# A minibinder on the acidic patch and loops of a NUDIX hydrolase domain-like protein

The surface covered by the binder combined a cluster of glutamates, a stretch of strands bearing hydrophobic side chains, and several loops that offered both nonpolar contacts and backbone hydrogen bonds. It belonged to a NUDIX hydrolase domain-like protein from the fungal family Sordariaceae.

Target sequence: MALHHFGVPLETYLMTNPTIKGVIVSAVVLHQGRILLIQRAATDGFPNLWETPGGGVDLGDETLSHALARELLEETGLVLKHVIGLLDQPEFEGASGEGRYRKLTFLVFVEDEDGLQSHPQVVLNPIEHQDFMWASEDDLRIGFCGEREIKLAYPRQRETLFAAFRAGTKTPGRMHGDNGTHKAT

The binder was a miniprotein of 65 residues that met this surface with two helices and the proline-rich loop between them.

Starting sequence: MAGLSPEDRELVYFARKAARKARTEPQPEPPTPAYRERLREGAFRTLARRFGPERARQAVEDAWR

A model of the two together, with the target as the first chain:
């Protein structure tokens, strides 16, 4: 699905996808070979679980892409720079059983300061999230980042996160020596 | 939202966001009344810590209807 299909308002998207009642957007922020995970607040109904930034698209959002940028900024303080690709678009029945929702998970890059070698500063809203981590592919495979266990709020997302790392090795300007000469990447 | 203070607008915003999230997010199991109540109680605890229990209870009740 081409990325330009997400530069539309929610109403337009739903007219062309009439079996869907709403859209959730989520960002896999890739930076220096690591992805951003944020941890649900301890007071949440499903506390302490790890997830990617995201949320529901509102009718007031100018486009689905603006909704993605809004949620990313609200939850992490990070500014969306580029949407690289769509990683996953599963559908789920809503809690009341009255309609289906589609979750769009995007691989993204964010703005950071020129010349910095560290990850961009994350500023969480403690109403929703208590902690964050920049997890490597090995961290995700092991299930721990240091001493912190990575229990995902959405277990299906694990394969989507691995797909983000695979897509990230294809990013131009990232040198990995000569190891990419024989891959479809 | 007209006539609400900035603090009350923030409270209402996050109460509604929590209710929408509870209704629309993918779930590890089929939702039940007990499941929805757990999410509502979590939203209340979170918002009560910042906005106080009386205003948080009302905002969460309104959003969960």
């Amino acid at each position: 699905m081409a990325l330009h299909h997400f530069g539309v308002p929610l109403e337009t998207y739903l007219m062309t996808n009439p079996t869907i009642k709403g859209v959730i957007v989520s960002a896999v922020v890739l930076h220096q070979g690591r992805i951003l995970l944020i941890q649900r607040a301890a007071t949440d109904g499903f506390p302490n679980l790890w997830e990617t930034p995201g949320g529901g698209v509102d009718l007031g959002d100018e486009t689905l892409s603006h909704a993605l940028a809004r949620e990313l900024l609200e939850e992490t303080g990070l500014v969306l720079k580029h949407v690289i690709g769509l990683l996953d678009q599963p559908e789920f029945e809503g809690a009341s059983g009255e309609g289906r929702y589609r979750k769009l998970t995007f691989l993204v890059f964010v703005e950071d300061e020129d010349g910095l070698q560290s990850h961009p500063q994350v500023v969480l809203n403690p109403i929703e999230h208590q902690d964050f981590m920049w997890a490597s592919e090995d961290d995700l495979r092991i299930g721990f980042c240091g001493e912190r266990e990575i229990k995902l709020a959405y277990p299906r997302q694990r394969e989507t996160l691995f797909a983000a790392f695979r897509a990230g090795t294809k990013t131009p300007g990232r040198m990995h020596g000569d190891n990419g000469t024989h891959k479809a990447t | 939202m007209a006539g609400l203070s900035p603090e009350d607008r923030e409270l209402v915003y996050f109460a509604r966001k929590a209710a929408r999230k509870a209704r629309t997010e993918p779930q590890p199991e089929p939702p039940t009344p007990a499941y929805r109540e757990r999410l509502r109680e979590g939203a209340f605890r979170t918002l009560a810590r910042r906005f106080g229990p009386e205003r948080a209870r009302q905002a969460v009740e309104d959003a969960w209807r």

The structures and outcomes described here were all predictions, with no experimental measurement of affinity behind them. At each step a script made one or two substitutions in the reference, meaning the best design up to that point. Substitutions always refer to the binder, and target residues are identified as such.

## Helix 1 and the glutamate cluster

Step 1 made K17H+R23L in helix 1. Binder K17 had formed salt bridges with target E71, E74, E75 and E128, while the backbone of R23 had hydrogen-bonded to that of target A95. The variant was far inferior by the score, and it could not be placed reliably on the target. Histidine is shorter than lysine and mostly uncharged, so it was probably a poor partner for the glutamates, although R23L may have contributed.

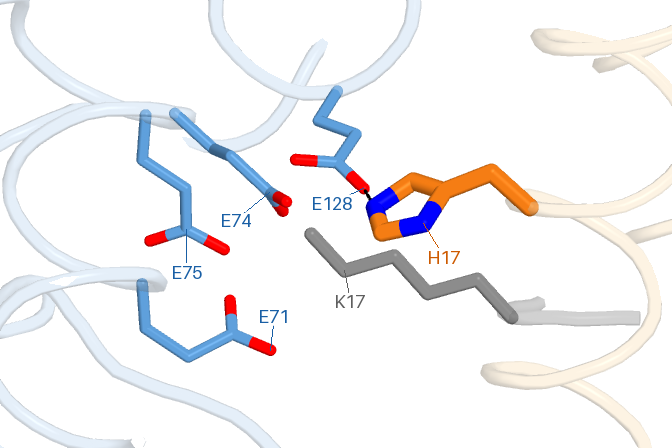
K17H beside target E71, E74, E75 and E128, with the old side chain in gray, the new one in orange and target residues in blue. Throughout, dashed lines are the polar contacts of just the one model drawn; a bond that most other predictions lack is treated as absent in the text.

Step 2 combined K21S+L47V. In helix 1, K21 had paired with target E51 while lying near the positive charge of target R40; in helix 2, L47 had only grazed target I127. By the score, this design was also far inferior. Neither new residue held a lasting contact, and although the binder gained contacts with target S96, it lost packing against target G45 and I127. Removing a positive charge from an acidic neighborhood may have cost more than relieving the repulsion returned, but the effect of the smaller valine could not be separated.

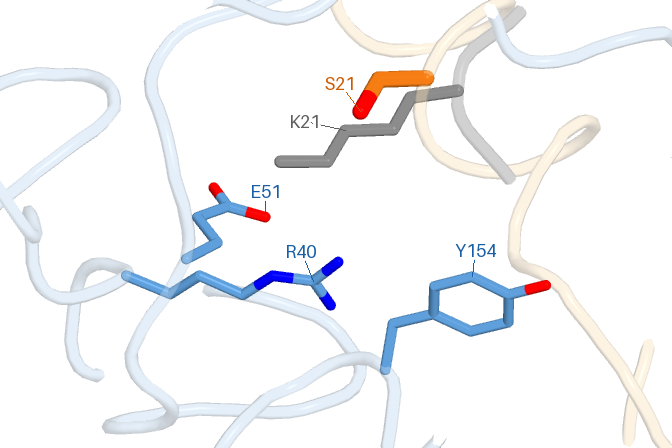
K21S with target R40, E51 and Y154.

## The connecting loop and the target's strands

In step 3, P26I+L39Q replaced a loop proline that had rested against target F92, K103 and Y154, and a helix 2 leucine that had covered target G45 and F46. The score placed the result far below the reference. I26 made no stable contact, and Q39 retained only target G45. The loop may have lost a shape imposed by proline, and polar glutamine was plausibly a worse neighbor for an aromatic ring.

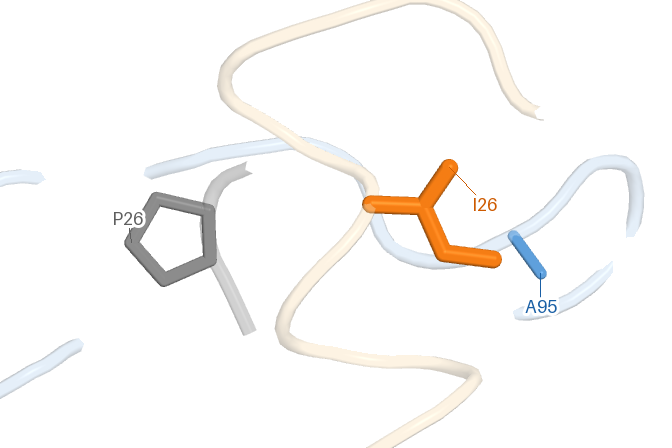
P26I near target A95, with the old binder superimposed on the new pose.

Step 4 introduced T24I+P26K where helix 1 ran into the loop. T24 had touched target Y101, and P26 had occupied its site on target F92, K103 and Y154. The pair proved far inferior by the score and gave no trustworthy model of the complex. A flexible, charged lysine may have suited the proline's largely aromatic site poorly, though this step alone could not assign the loss to either substitution.

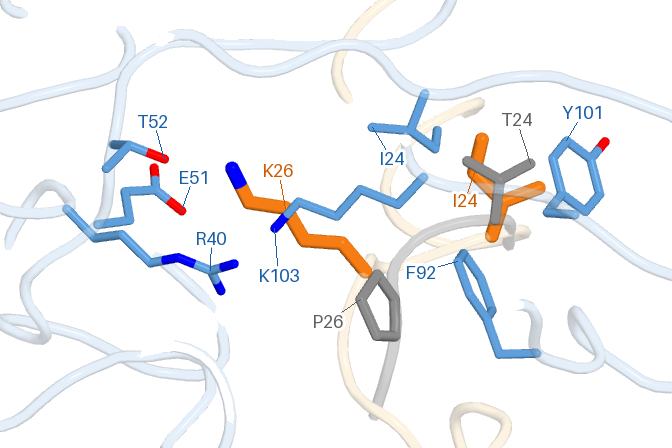
T24I+P26K with target I24, R40, E51, T52, F92, Y101 and K103.

## The early turns of helix 1

Step 5 made Y13R alone. The tyrosine had both lain against target E74 and hydrogen-bonded to it. The arginine variant was inferior by the score, and by a wide margin. R13 did form a salt bridge with target E74, but the packing there disappeared, as did that of binder R45 on target T43. New contacts elsewhere with target N125 and I127 did not compensate, suggesting that the fit of the ring mattered more here than a complementary charge.

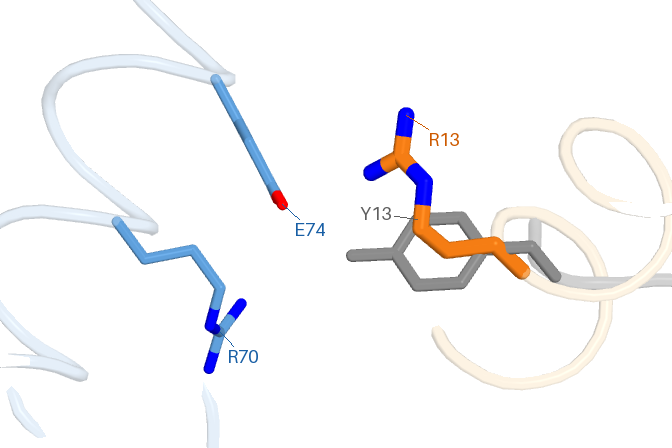
Y13R with target R70 and E74.

Step 6, E10K, reversed the charge of a residue that had just brushed target I127. The design was plainly inferior by the score. K10 found no regular partner; binder F14 gained contact with target N125, while R50 lost its contact with target I127. These small shifts did not clearly explain the result, and the starting design remained the reference.

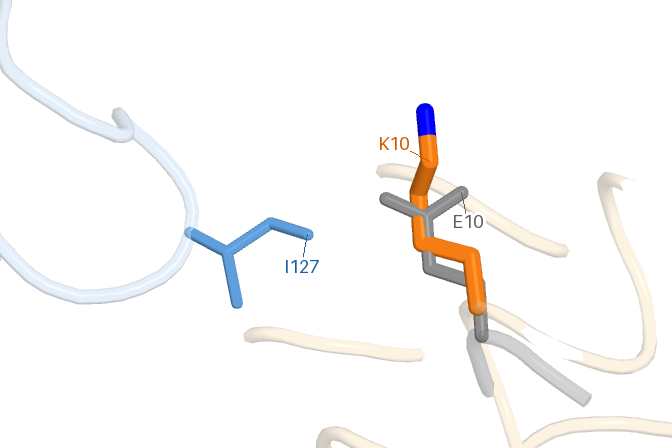
E10K with target I127.

## The junction of helix 1 and the loop

Step 7 made T24I by itself, exchanging the threonine that had leaned on target Y101. This design was superior by the score and became the reference. The new isoleucine kept that contact and also reached the target's own I24, while binder P28 gained packing on target A153. Isoleucine retains the branched shape of threonine but is larger and wholly nonpolar, which probably suited these hydrophobic strand residues. The result also pointed to P26K as the likely liability in step 4.

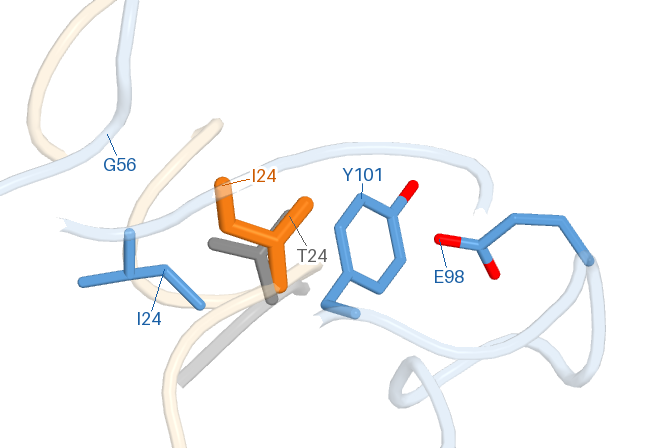
T24I with target I24, G56, E98 and Y101.

With T24I carried forward, step 8 made P26R. In this reference the proline had sat against target F92 and Y154. The variant was far inferior by the score. R26 merely skimmed target F92, and the neighboring E25 and P28 lost their packing on target I24 and A153, respectively. New polar contacts appeared, including a salt bridge from E25 to target R40, but they apparently could not replace a closely seated loop.

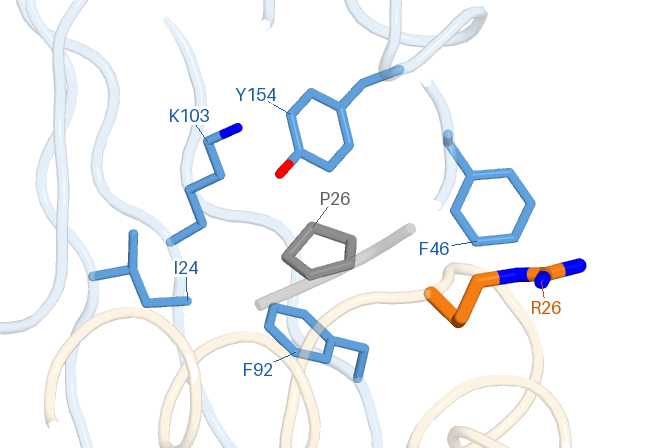
P26R with target I24, F46, F92, K103 and Y154.

## Helix 2 and the target's loops

Step 9 placed F44Y+T46F in helix 2. F44 had made no sustained contact with the target, whereas T46 had hydrogen-bonded to target T43 and touched target I127. By the score the result was greatly inferior. The binder's new F46 reached target P126 and I127, but the threonine's hydrogen bond was gone, along with that from binder R45 to the backbone of target T43. A bulky ring may have disturbed this polar arrangement, although an effect of F44Y on the binder's fold remained possible.

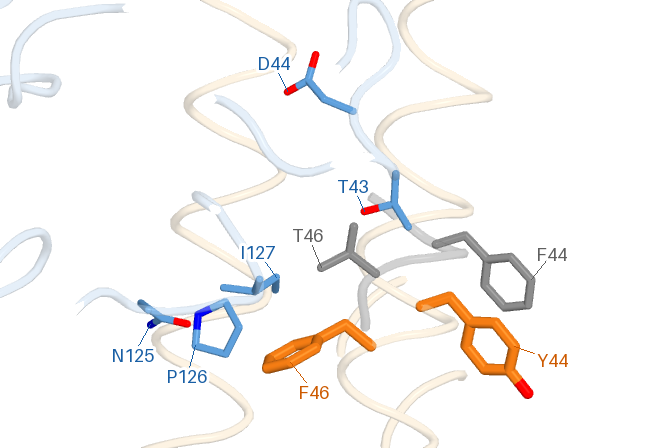
F44Y+T46F with target T43, D44, N125, P126 and I127.

## The late turns of helix 1 and their surroundings

Step 10 made A22N+P26G. A22 had lain at the edge of contact with target A95, and P26 against target F92 and Y154. The design came out far inferior by the score. N22 had no persistent partner, G26 only brushed target A153, and loop residues E25, P28 and E29 all lost packing. Such a spread of losses was consistent with glycine loosening the loop, though the asparagine's share was unknown.

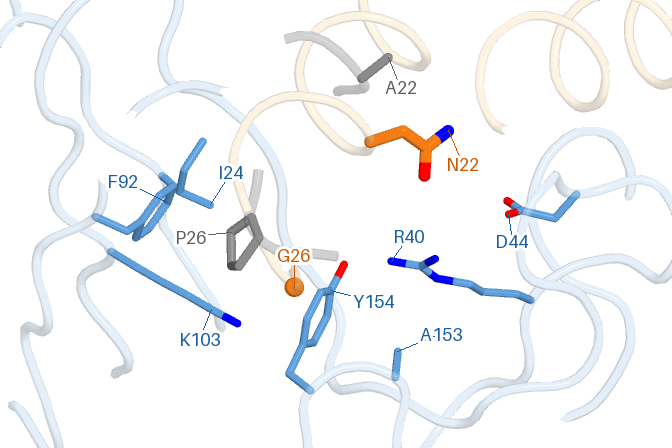
A22N+P26G with target I24, R40, D44, F92, K103, A153 and Y154.

Step 11, K21N+G42T, altered both helices. K21 had bridged to target E51 near target R40, and G42 had lightly touched target T43, D44 and G45. This variant was far inferior by the score, with no dependable placement on the target. Either the lost charge or the crowding of the target loop by a branched side chain could have been responsible.

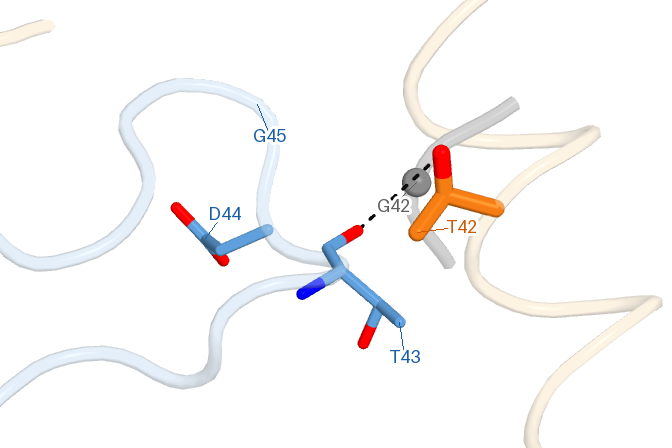
G42T with target T43, D44 and G45.

In step 12, K21Q+E25L changed the same lysine, the partner of target E51, together with a loop glutamate that had rested on target I24. The outcome was inferior by the score, though less severely. Q21 made only glancing contact with target G55 and E128, while L25 lay against target I24 and Y154. The leucine's added packing may have partly offset the missing salt bridge, but neither substitution was tested alone.

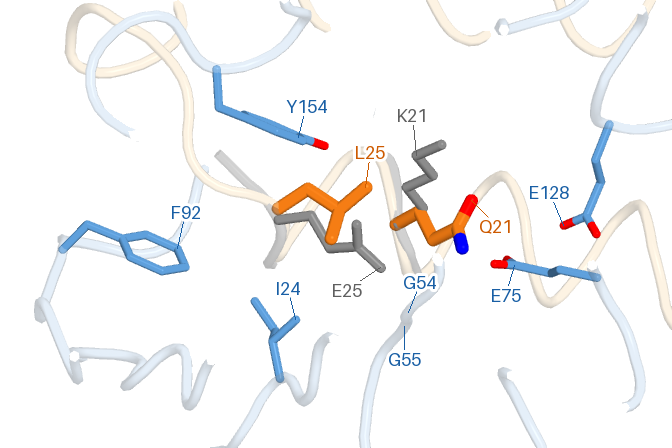
K21Q+E25L with target I24, G54, G55, E75, F92, E128 and Y154.

Step 13 made R20H, replacing an arginine that had formed a salt bridge with target D58. The score was essentially unchanged, and the reference was retained. H20 did not engage the target consistently. Elsewhere, binder K21 switched from target E51 to target D44, E25 paired with target R40, and R23 gained a backbone hydrogen bond to target S96, while some loop packing was lost. Either the original salt bridge contributed little or these rearrangements balanced its removal.

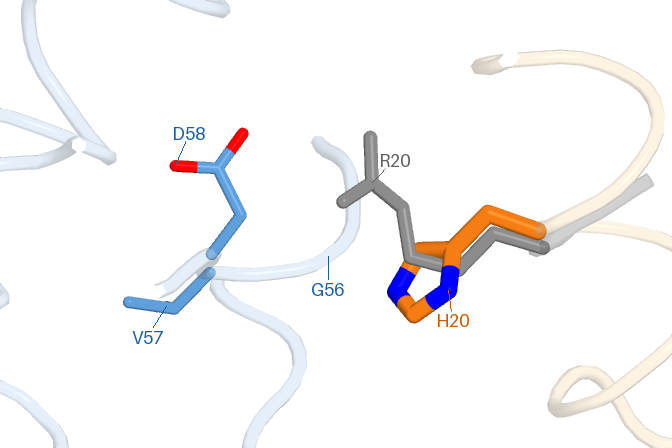
R20H with target G56, V57 and D58.

## The surface around target F46

Step 14 introduced the aromatic pair P28F+R38W. In the loop, P28 had contacted target F46, L49 and A153; in helix 2, R38 had lain along target G45 and F46. The design was far inferior by the score, and its position on the target was too uncertain to interpret. Large rings may have overfilled the space around target F46, and losing a proline may also have reshaped the loop.

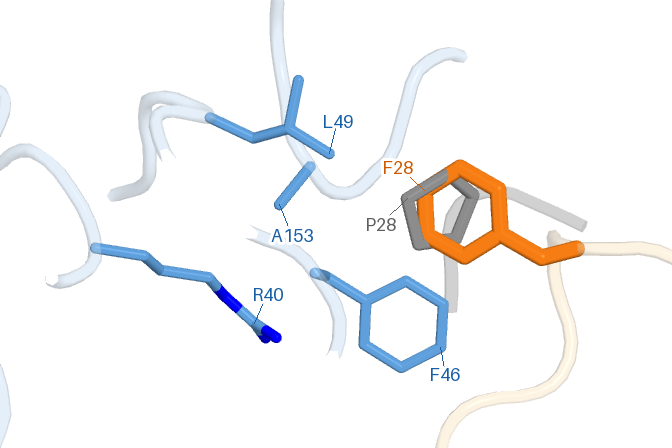
P28F with target R40, F46, L49 and A153.

Step 15 made A18V+Y35T. A18 in helix 1 had lacked any regular target contact, and Y35 in helix 2 had touched target F46. By the score this design was superior, and both substitutions joined T24I in the reference. V18 still had no such contact, and T35 preserved the one with target F46. Binder K21 left target E51 and the repulsive target R40 to pair with target E75 and E128, while F14 gained contact with target N125. A small change in how the helices sat may have improved the charge pairing, but neither substitution could be credited individually.

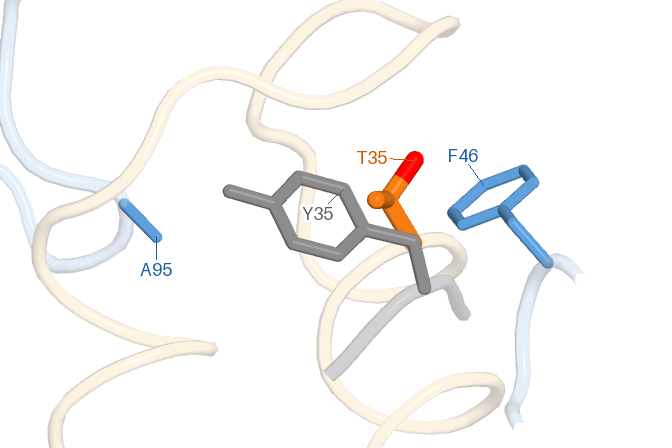
Y35T with target F46 and A95.

## The binder's ring side chains in the loop and helix 1

Step 16 made P26G alone, at a proline that in the new reference had contacted target F92, K103 and Y154. The variant was far inferior by the score. G26 held no lasting contact, binder Q27 lost its hydrogen bond to target R40, and K21 gave up target E75 and E128 and again lay near target R40. Since isoleucine, lysine, arginine and glycine had all appeared here in much poorer designs, proline probably supplied both a compact packing surface and a backbone restraint that positioned its neighbors.

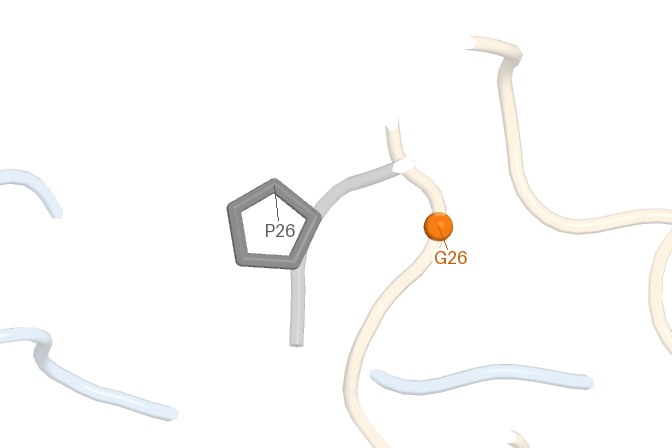
P26G with the old binder superimposed on the new pose and no target residue near enough to be drawn.

Step 17 combined F14R+A22N in helix 1. F14 had spread across target N125, I127 and E128, and A22 had scarcely reached target A95. The score showed this design to be far inferior. R14 formed a salt bridge with target E128 but lost the ring's packing, N22 remained marginal, and binder K21 gained a salt bridge to target E51. As at position 13, an ion pair seemed a poor exchange for an aromatic surface, although A22N was never tested alone and may have shared in the loss.

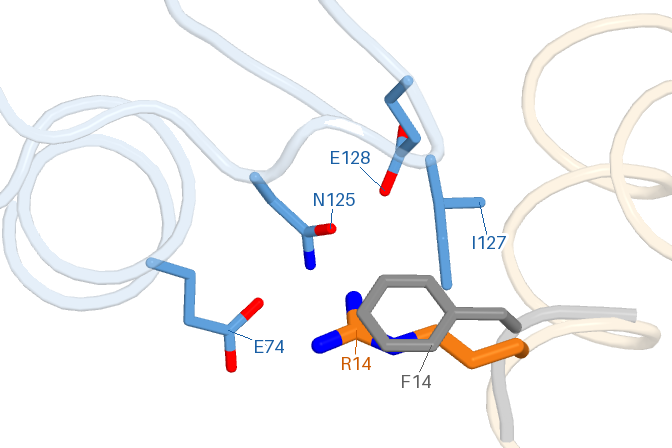
F14R with target E74, N125, I127 and E128.

## The whole interface

The best design was the reference established in step 15, carrying A18V+T24I+Y35T. It was far superior to the starting design by the score, and its interface was predicted with confidence.

Final sequence: MAGLSPEDRELVYFARKVARKARIEPQPEPPTPATRERLREGAFRTLARRFGPERARQAVEDAWR

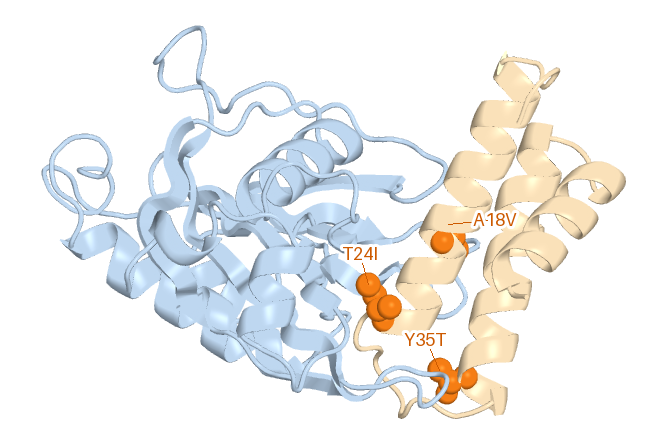
The final complex, with the target in pale blue, the binder in pale orange and the side chains of A18V+T24I+Y35T as orange spheres.

On helix 1, the predictions favored lysines at positions 17 and 21 facing the target's glutamate cluster, flanked by aromatic residues at 13 and 14. The evidence for the lysines came from their contacts and from paired substitutions. Extra positive charge was not rewarded at 10, 13 or 14, even where it made a salt bridge, whereas position 20 tolerated histidine.

At the junction with the loop, they favored a branched hydrophobic residue at 24 against target I24 and Y101 and, most consistently, proline at 26 against target F92, K103 and Y154. Around target F46, the best design kept P28, R38 and L39, with threonine at 35 favored in combination with valine at 18. Further along helix 2, it kept glycine at 42 and the hydrogen bonds of R45 and T46 to the loop bearing target T43.

For predicted binding, the changes to avoid were replacing P26, neutralizing the helix 1 lysines, trading interface rings for arginine, and adding bulk against the target loop from T43 to F46.